The starting design is an antibody Fv that has no reliably placed pose on its target, a Coat F domain-containing protein from Paenibacillaceae. All structures and changes in binding described here are computed, and none is measured experimentally.

Target sequence: MNHPKKGMNAMQSTQMQPLSSKELDYISDSISNEEMLIKQYAATAGVTQNQAVRQICEQHIQNHNHHMEILIQLLQQHQQYAPSQPQ

Starting design: VH: EVQLLESGGGLVQPGGSLRLSCAASGFTVGPLHMSWVRQAPGKGLEWVSSISIFGSTKYYADSVKGRFTISRDNSKNTLYLQMNSLRAEDTAVYYCARFPILSPSGPWGEGVWGQGTTVTVSS VL: QAVLTQPASLSASPGASASLTCTLRSGINVFENVIYWYQQKPGSPPQYLLRYLADSYKQQGSGVPSRFSGSKDASANAGILLISGLQSEDEADYYCMIDDSNRYVFGGGTKLTVL

Modelled complex:
């Protein structure tokens, strides 16, 4: 059965869908892993005397920060919860 | 705007029990830990306990482990702290908090604190 | 030995700078840790100021003036909160915090007096 609202929702597939509890756990674990990698590269960058090593560490920090921002944005945009809305 | 409001504080005798509640409004999901922090009169901040968004992981300070239980009810958007075997040194203002997440940008990475609820343990 | 050590008090004049230290215990590397800073005024909950991991990875809290900044002192194994252009409203208690393997640790706090 063809329904205009249903077709319209399919065409706007960028609309956020609720995340399952497994998907939320995976995203949370991935954010934590990105944080750990950022900290490790920052520690290396803070002590190295080699400018090339420092630059590579800073590049990795930027990459992992970008990944973490995407994961956080995904979590924020797909979040479902039962009770309250802002008043 | 995310707001946190603690309740359930009061006067209790040593060895007693008390349950604190923290009602959240304007819910914003961060990377997932909600926490209790306490502050004894005239003293500094002491982290007490944290819980993940679904309650699968719980963390406790050594000073409260085995006596306090953190929990949450996502359907009520509420965090709890069950405090058993209370001692005089548990006397404090108890804050509910969400700590900042690690991100160079993004306003929700700042966390939020409640106003606190006072627990007094004395005979 | 305390995980984080802060001096109990610090005084500085209006318009001057104050440098508040947060020293990590031996065996905990300051460069591996994000140092979070909080301000607390009497009768109020703590307020987030900023966090600092590295110059390329730091965040200023919303509404926190740019005269507040974070850094690290490698030789002292310490995080630093610098407050320049001190104003009377900066008089408060200041706490540092780290996330030590999903266990949060606060320093003892520094009472800053602006005289």
């Amino acid at each position: 059965m063809n329904h205009p609202k249903k077709g319209m929702n399919a065409m706007q597939s960028t609309q956020m869908q609720p995340l399952s509890s497994k998907e939320l756990d995976y995203i949370s674990d991935s954010i934590s892993n990105e944080e750990m990698l950022i900290k490790q590269y920052a520690a290396t960058a803070g002590v190295t005397q080699n400018q090339a090593v420092r630059q590579i560490c800073e590049q990795h920090i930027q990459n992992h920060n970008h990944h973490m921002e995407i994961l956080i944005q995904l979590l924020q945009q797909h979040q479902q919860y039962a009770p309250s809305q802002p008043q | 705007e995310v707001q946190l409001l603690e309740s359930g504080g009061g006067l209790v005798q040593p060895g007693g029990s008390l349950r604190l509640s923290c009602a959240a409004s304007g819910f914003t999901v961060g990377p997932l830990h909600m926490s209790w922090v306490r502050q004894a009169p005239g003293k500094g901040l002491e982290w007490v306990s944290s819980i993940s968004i679904f309650g699968s992981t719980k963390y406790y300070a050594d000073s409260v482990k085995g006596r306090f239980t953190i929990s949450r009810d996502n359907s009520k958007n509420t965090l709890y702290l069950q405090m058993n075997s209370l001692r005089a040194e548990d006397t404090a203002v108890y804050y509910c908090a969400r700590f900042p997440i690690l991100s160079p940008s993004g306003p929700w990475g700042e966390g939020v604190w409640g106003q606190g609820t006072t627990v007094t343990v004395s005979s | 030995q305390a995980v984080l050590t802060q001096p109990a008090s610090l005084s500085a004049s209006p318009g001057a700078s104050a440098s508040l230290t947060c020293t990590l215990r031996s065996g905990i590397n300051v460069f591996e840790n994000v140092i979070y800073w909080y301000q607390q005024k009497p009768g109020s909950p703590p307020q987030y100021l900023l966090r600092y991991l590295a110059d390329s990875y730091k965040q200023q809290g919303s509404g926190v003036p740019s005269r507040f900044s974070g850094s690290k002192d490698a030789s002292a194994n310490a995080g630093i909160l610098l407050i320049s252009g001190l104003q009377s409203e900066d008089e408060a208690d200041y706490y540092c915090m780290i996330d030590d393997s999903n266990r949060y640790v606060f320093g003892g706090g520094t009472k800053l007096t602006v005289l």

Binder residues are labelled HC (heavy chain) or LC (light chain) and numbered sequentially along each chain. Each round is compared with the parent, the best design up to that point.

Round 1 pairs LC S56H with LC Y57T in CDR-L2, and predicted binding suffers. Neither parent nor variant is placed with confidence, so contacts cannot explain the decline or assign it to one mutation. Both are dropped.

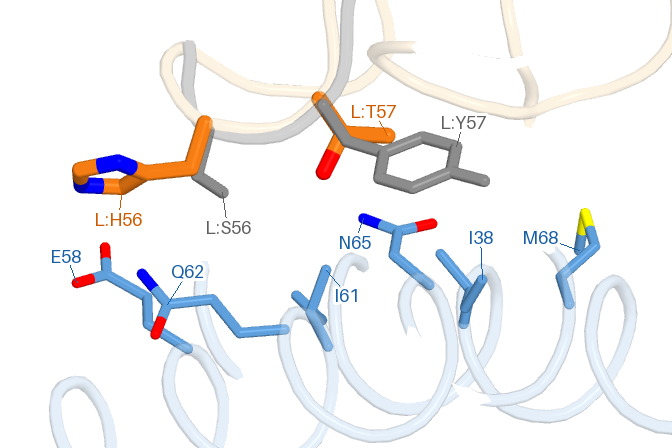
LC S56H and LC Y57T with target I38, E58, I61, Q62 and N65, showing old side chains in gray, new ones in orange and target residues in blue. The close-ups each come from a single predicted structure, whose polar contacts are dashed; some don't hold up in repeat predictions, and the text doesn't count them.

In round 2, adding LC F31Y should make binding no different. The variant does adopt a defined pose, with this CDR-L1 tyrosine against target A43, G46 and V47, but the extra hydroxyl brings no evident advantage and is not kept.

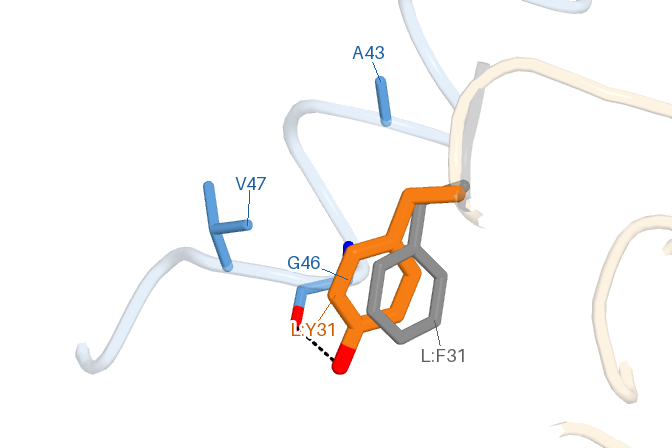
LC F31Y with target A43, G46 and V47.

The computed affinity of the HC F27Y variant in round 3 comes out about even with the parent's. The position of this CDR-H1 residue relative to the target is uncertain with either ring, and phenylalanine stays.

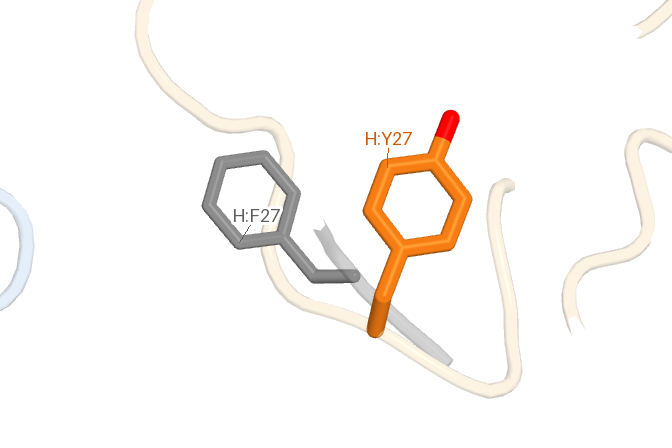
HC F27Y, with no target residue near enough to draw.

In round 4, it would seem that LC S56Y leaves predicted affinity where it was. Exchanging a small polar side chain for a large aromatic one does not settle the pose, and the parent stands.

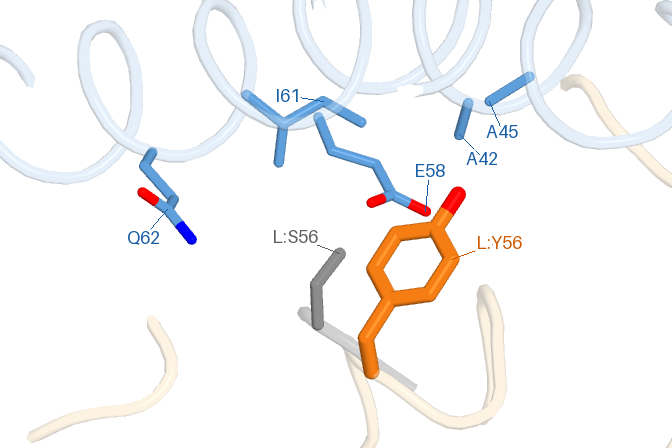
LC S56Y with target A42, A45, E58, I61 and Q62.

LC L53M, in round 5, is modelled as unfavorable for binding. A branched CDR-L2 side chain becomes a longer, more flexible one, but no dependable contacts are available to explain the result. Leucine is retained.

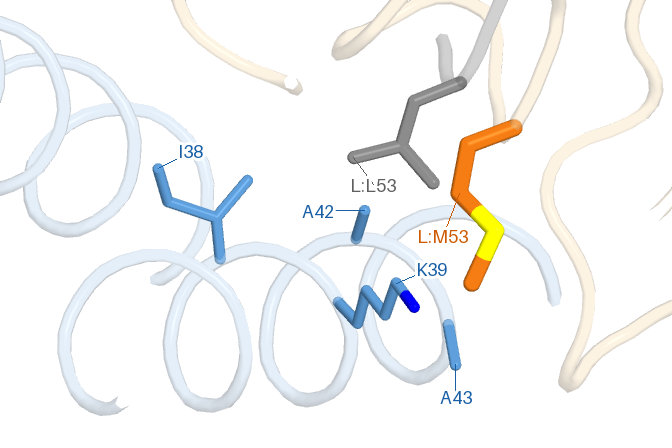
LC L53M with target I38, K39, A42 and A43.

Versus the parent, the HC I53L variant of round 6 is expected to be an equally good binder. The mutation only moves a branch point in a CDR-H2 side chain. The pose remains unresolved, and isoleucine stays.

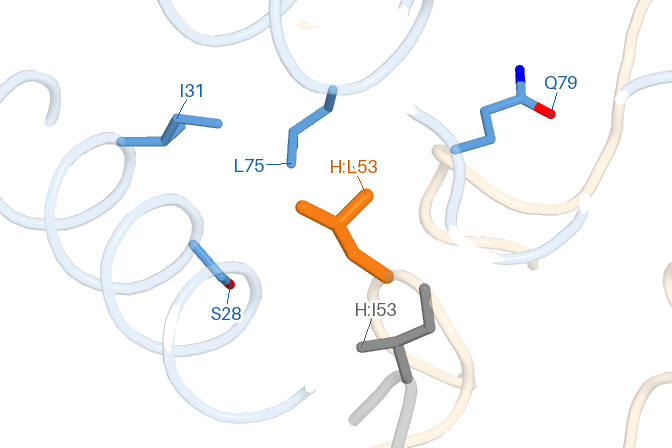
HC I53L with target S28, I31, L75 and Q79.

Round 7 combines HC F27Y with HC G30I, and predicted binding is essentially unaffected. The added bulk in CDR-H1 produces no trustworthy placement, and neither mutation is carried forward.

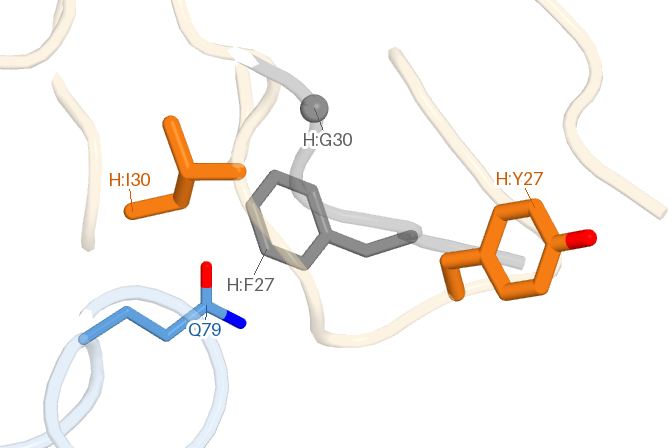
HC F27Y and HC G30I with target Q79.

Introducing LC L53W in round 8 is expected to make binding weaker. Tryptophan may be too large for the site, although the pose is too uncertain to confirm this. The mutation is set aside.

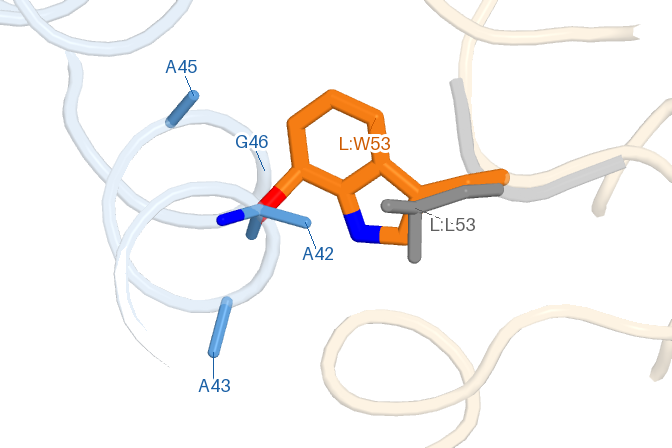
LC L53W with target A42, A43, A45 and G46.

In round 9, the modelled affinity of the LC L53Y variant comes out behind the parent's. Contacts again offer no explanation. With methionine, tryptophan and tyrosine all ranking lower, the position appears to prefer the compact, branched shape of leucine, which stays.

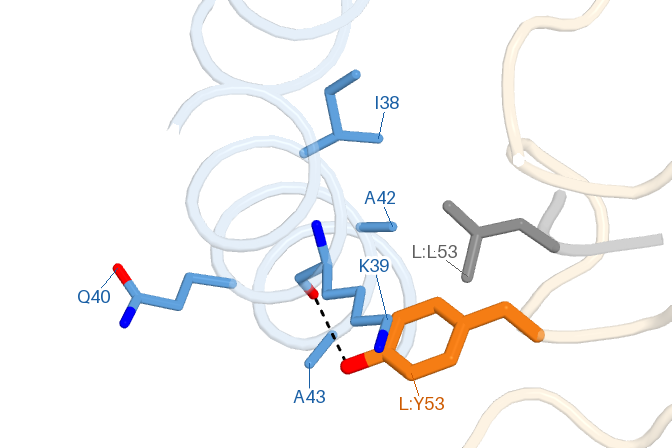
LC L53Y with target I38, K39, Q40, A42 and A43.

Round 10 tests HC P31F, which would seem to leave predicted affinity higher. The parent has no settled pose, whereas the variant rests its new CDR-H1 phenylalanine on target H78 and Q79, where a helix gives way to a loop. The ring plausibly supplies an anchor, and removing proline may also free the backbone. This variant becomes the parent.

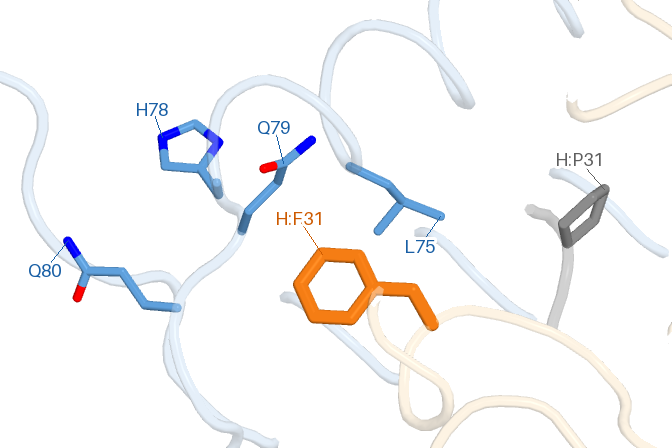
HC P31F with target L75, H78, Q79 and Q80.

In round 11, LC F31L and LC E32G are together computed to be favorable for binding. Leucine covers target A43 and G46 as phenylalanine did, and these small residues offer a shallow surface suited to nonpolar packing. The glutamate lay against target A43, while the glycine only grazes target K39 and A43. Relief of crowding could contribute, but neither mutation is tested alone. Both are carried forward.

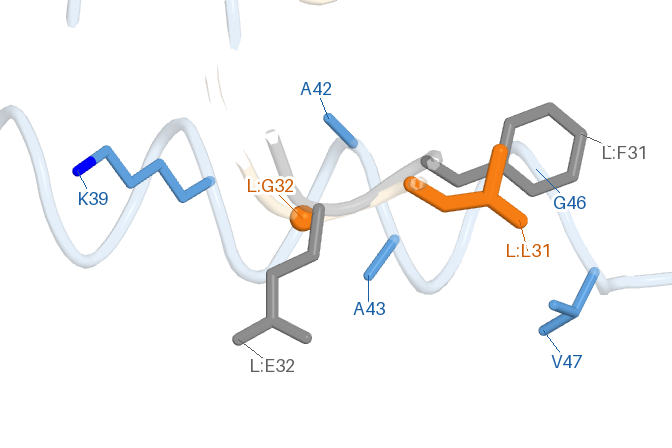
LC F31L and LC E32G with target K39, A42, A43, G46 and V47.

Against this new parent, the LC G32N variant of round 12 is predicted to be the weaker binder. Asparagine makes fuller contact with target K39 and A43 than glycine does, yet the backbone hydrogen bond from LC S56 to target Q62 disappears. A side chain here may push the light chain out of position, so glycine is kept.

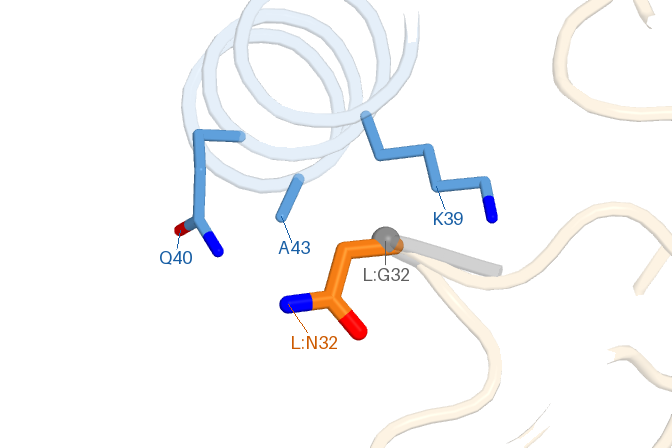
LC G32N with target K39, Q40 and A43.

Round 13 brings HC W108D and LC L31Q, and modelled binding suffers severely. In the parent, the CDR-H3 tryptophan lies across target I72, L75 and Q76, and the leucine meets target A43 and G46. With polar residues at both sites, the Fv can no longer be placed reliably. Loss of hydrophobic packing is the likely cause, though each mutation's share is unknown. Both are rejected.

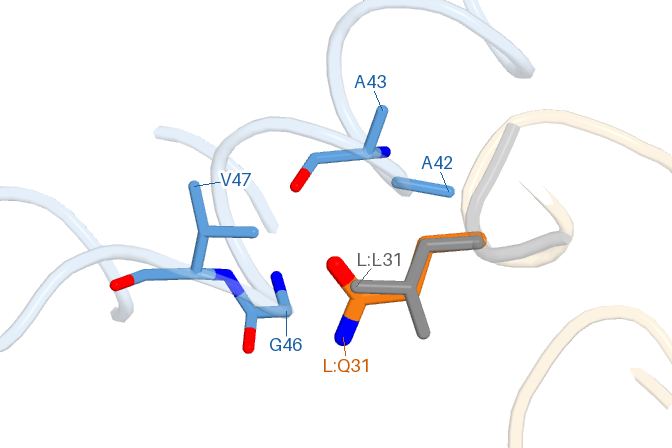
LC L31Q with target A42, A43, G46 and V47.

Adding HC T57K in round 14 is predicted to make binding tighter. The CDR-H2 threonine has no consistent partner, whereas the longer, positively charged lysine forms a salt bridge with target D29. HC T28 also comes to rest on target Q79. The new charge pair probably accounts for much of the gain, and the lysine joins the parent.

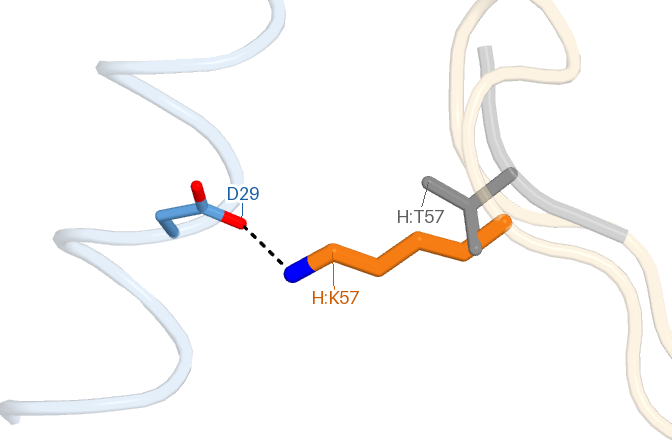
HC T57K with target D29.

Round 15 returns to LC L53M, and the variant's computed affinity comes out far behind the current parent's. The leucine sits against target I38 and A42, while the methionine variant loses a dependable pose altogether. This suggests that leucine fits the hydrophobic patch closely, in keeping with all the earlier substitutions here, and it is retained.

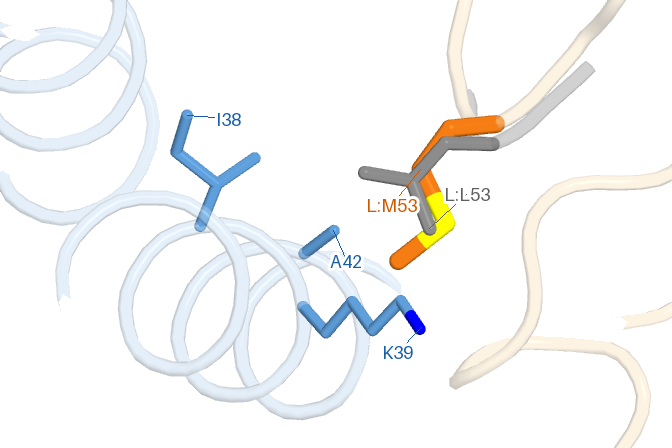
LC L53M with target I38, K39 and A42.

In round 16, LC A54I appears to leave modelled affinity higher. Alanine makes no lasting contact, but isoleucine reaches from CDR-L2 to target E58, presumably meeting the nonpolar stem of that side chain. HC S103 gains a hydrogen bond to target E69, while LC S56 loses one to target E58. The gains seem to outweigh the loss, and the mutation is kept.

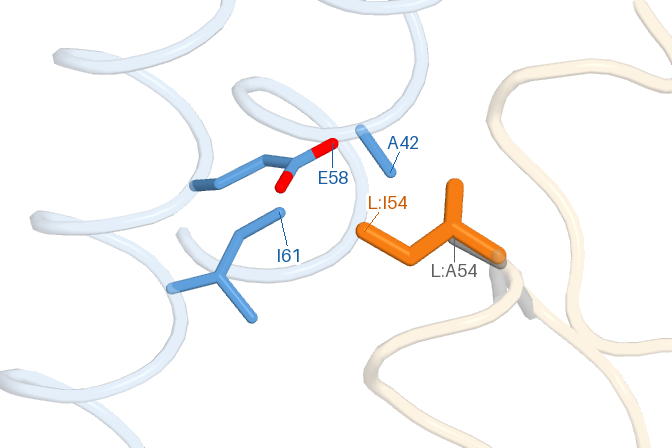
LC A54I with target A42, E58 and I61.

HC S105K, in round 17, is predicted to be neutral for binding. The CDR-H3 serine hydrogen-bonds to target E69, which lysine only brushes despite its complementary charge. Elsewhere, HC F31 gains contact with target A82, and the backbones of HC S75 and target S84 form a hydrogen bond. These changes may offset one another, and serine stays.

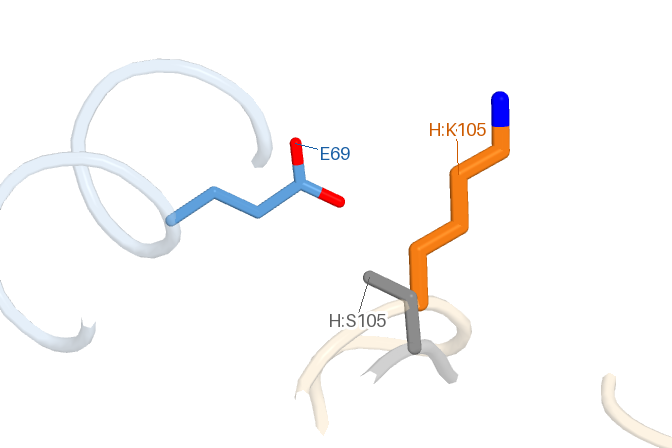
HC S105K with target E69.

Versus the parent, the HC F54G variant of round 18 is expected to be the stronger binder. The CDR-H2 phenylalanine lies on target L24 and L75, whereas glycine scarcely reaches L24. However, HC F31 picks up contacts with target L24 and H78, and HC T28 gains a backbone hydrogen bond to target Q79. Removing one ring may let the neighboring CDR-H1 seat more closely. The mutation is kept.

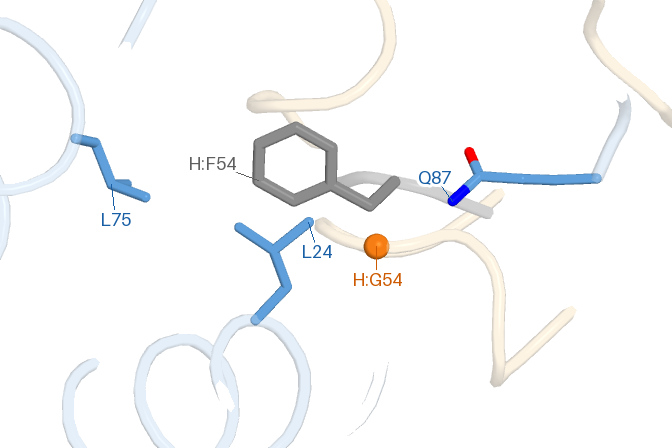
HC F54G with target L24, L75 and Q87.

The round 18 variant is the best of the series and carries HC P31F, F54G and T57K with LC F31L, E32G and A54I. Its predicted binding ranks far above that of the starting design, and its interface is modelled with confidence.

Final design: VH: EVQLLESGGGLVQPGGSLRLSCAASGFTVGFLHMSWVRQAPGKGLEWVSSISIGGSKKYYADSVKGRFTISRDNSKNTLYLQMNSLRAEDTAVYYCARFPILSPSGPWGEGVWGQGTTVTVSS VL: QAVLTQPASLSASPGASASLTCTLRSGINVLGNVIYWYQQKPGSPPQYLLRYLIDSYKQQGSGVPSRFSGSKDASANAGILLISGLQSEDEADYYCMIDDSNRYVFGGGTKLTVL

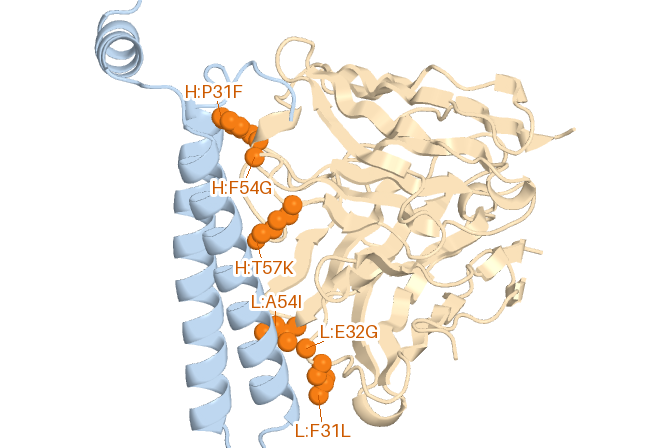
The final complex, with the target in pale blue, the binder in pale orange and side chains that differ from the start as orange spheres.

Against this largely helical site, the predictions favor hydrophobic anchors on both chains. On the heavy chain, these are an aromatic residue at HC 31, against target L19, L24, L75, H78, Q79 and A82, and HC W108 over target I72, L75 and Q76. On the light chain, branched aliphatic residues fare well: leucine at LC 53 on target I38 and A42, isoleucine at LC 54 on target E58, and leucine at LC 31 on target A43 and G46, the last tested only alongside LC E32G. HC I101, L102 and P107 add packing but are never varied.

Polar contacts surround these anchors. Lysine at HC 57 is favored opposite target D29, while HC S103 and S105 hydrogen-bond to target E69, and lysine at HC 105 offers no advantage. LC Y57 lies along target I38 and I61 and hydrogen-bonds to target N65. Glycine is preferred at HC 54 and LC 32, apparently because it leaves room for nearby contacts. The predictions disfavor methionine or large aromatics at LC 53, asparagine at LC 32, the LC S56H and Y57T pair, and polar replacement of HC W108 and LC L31 together.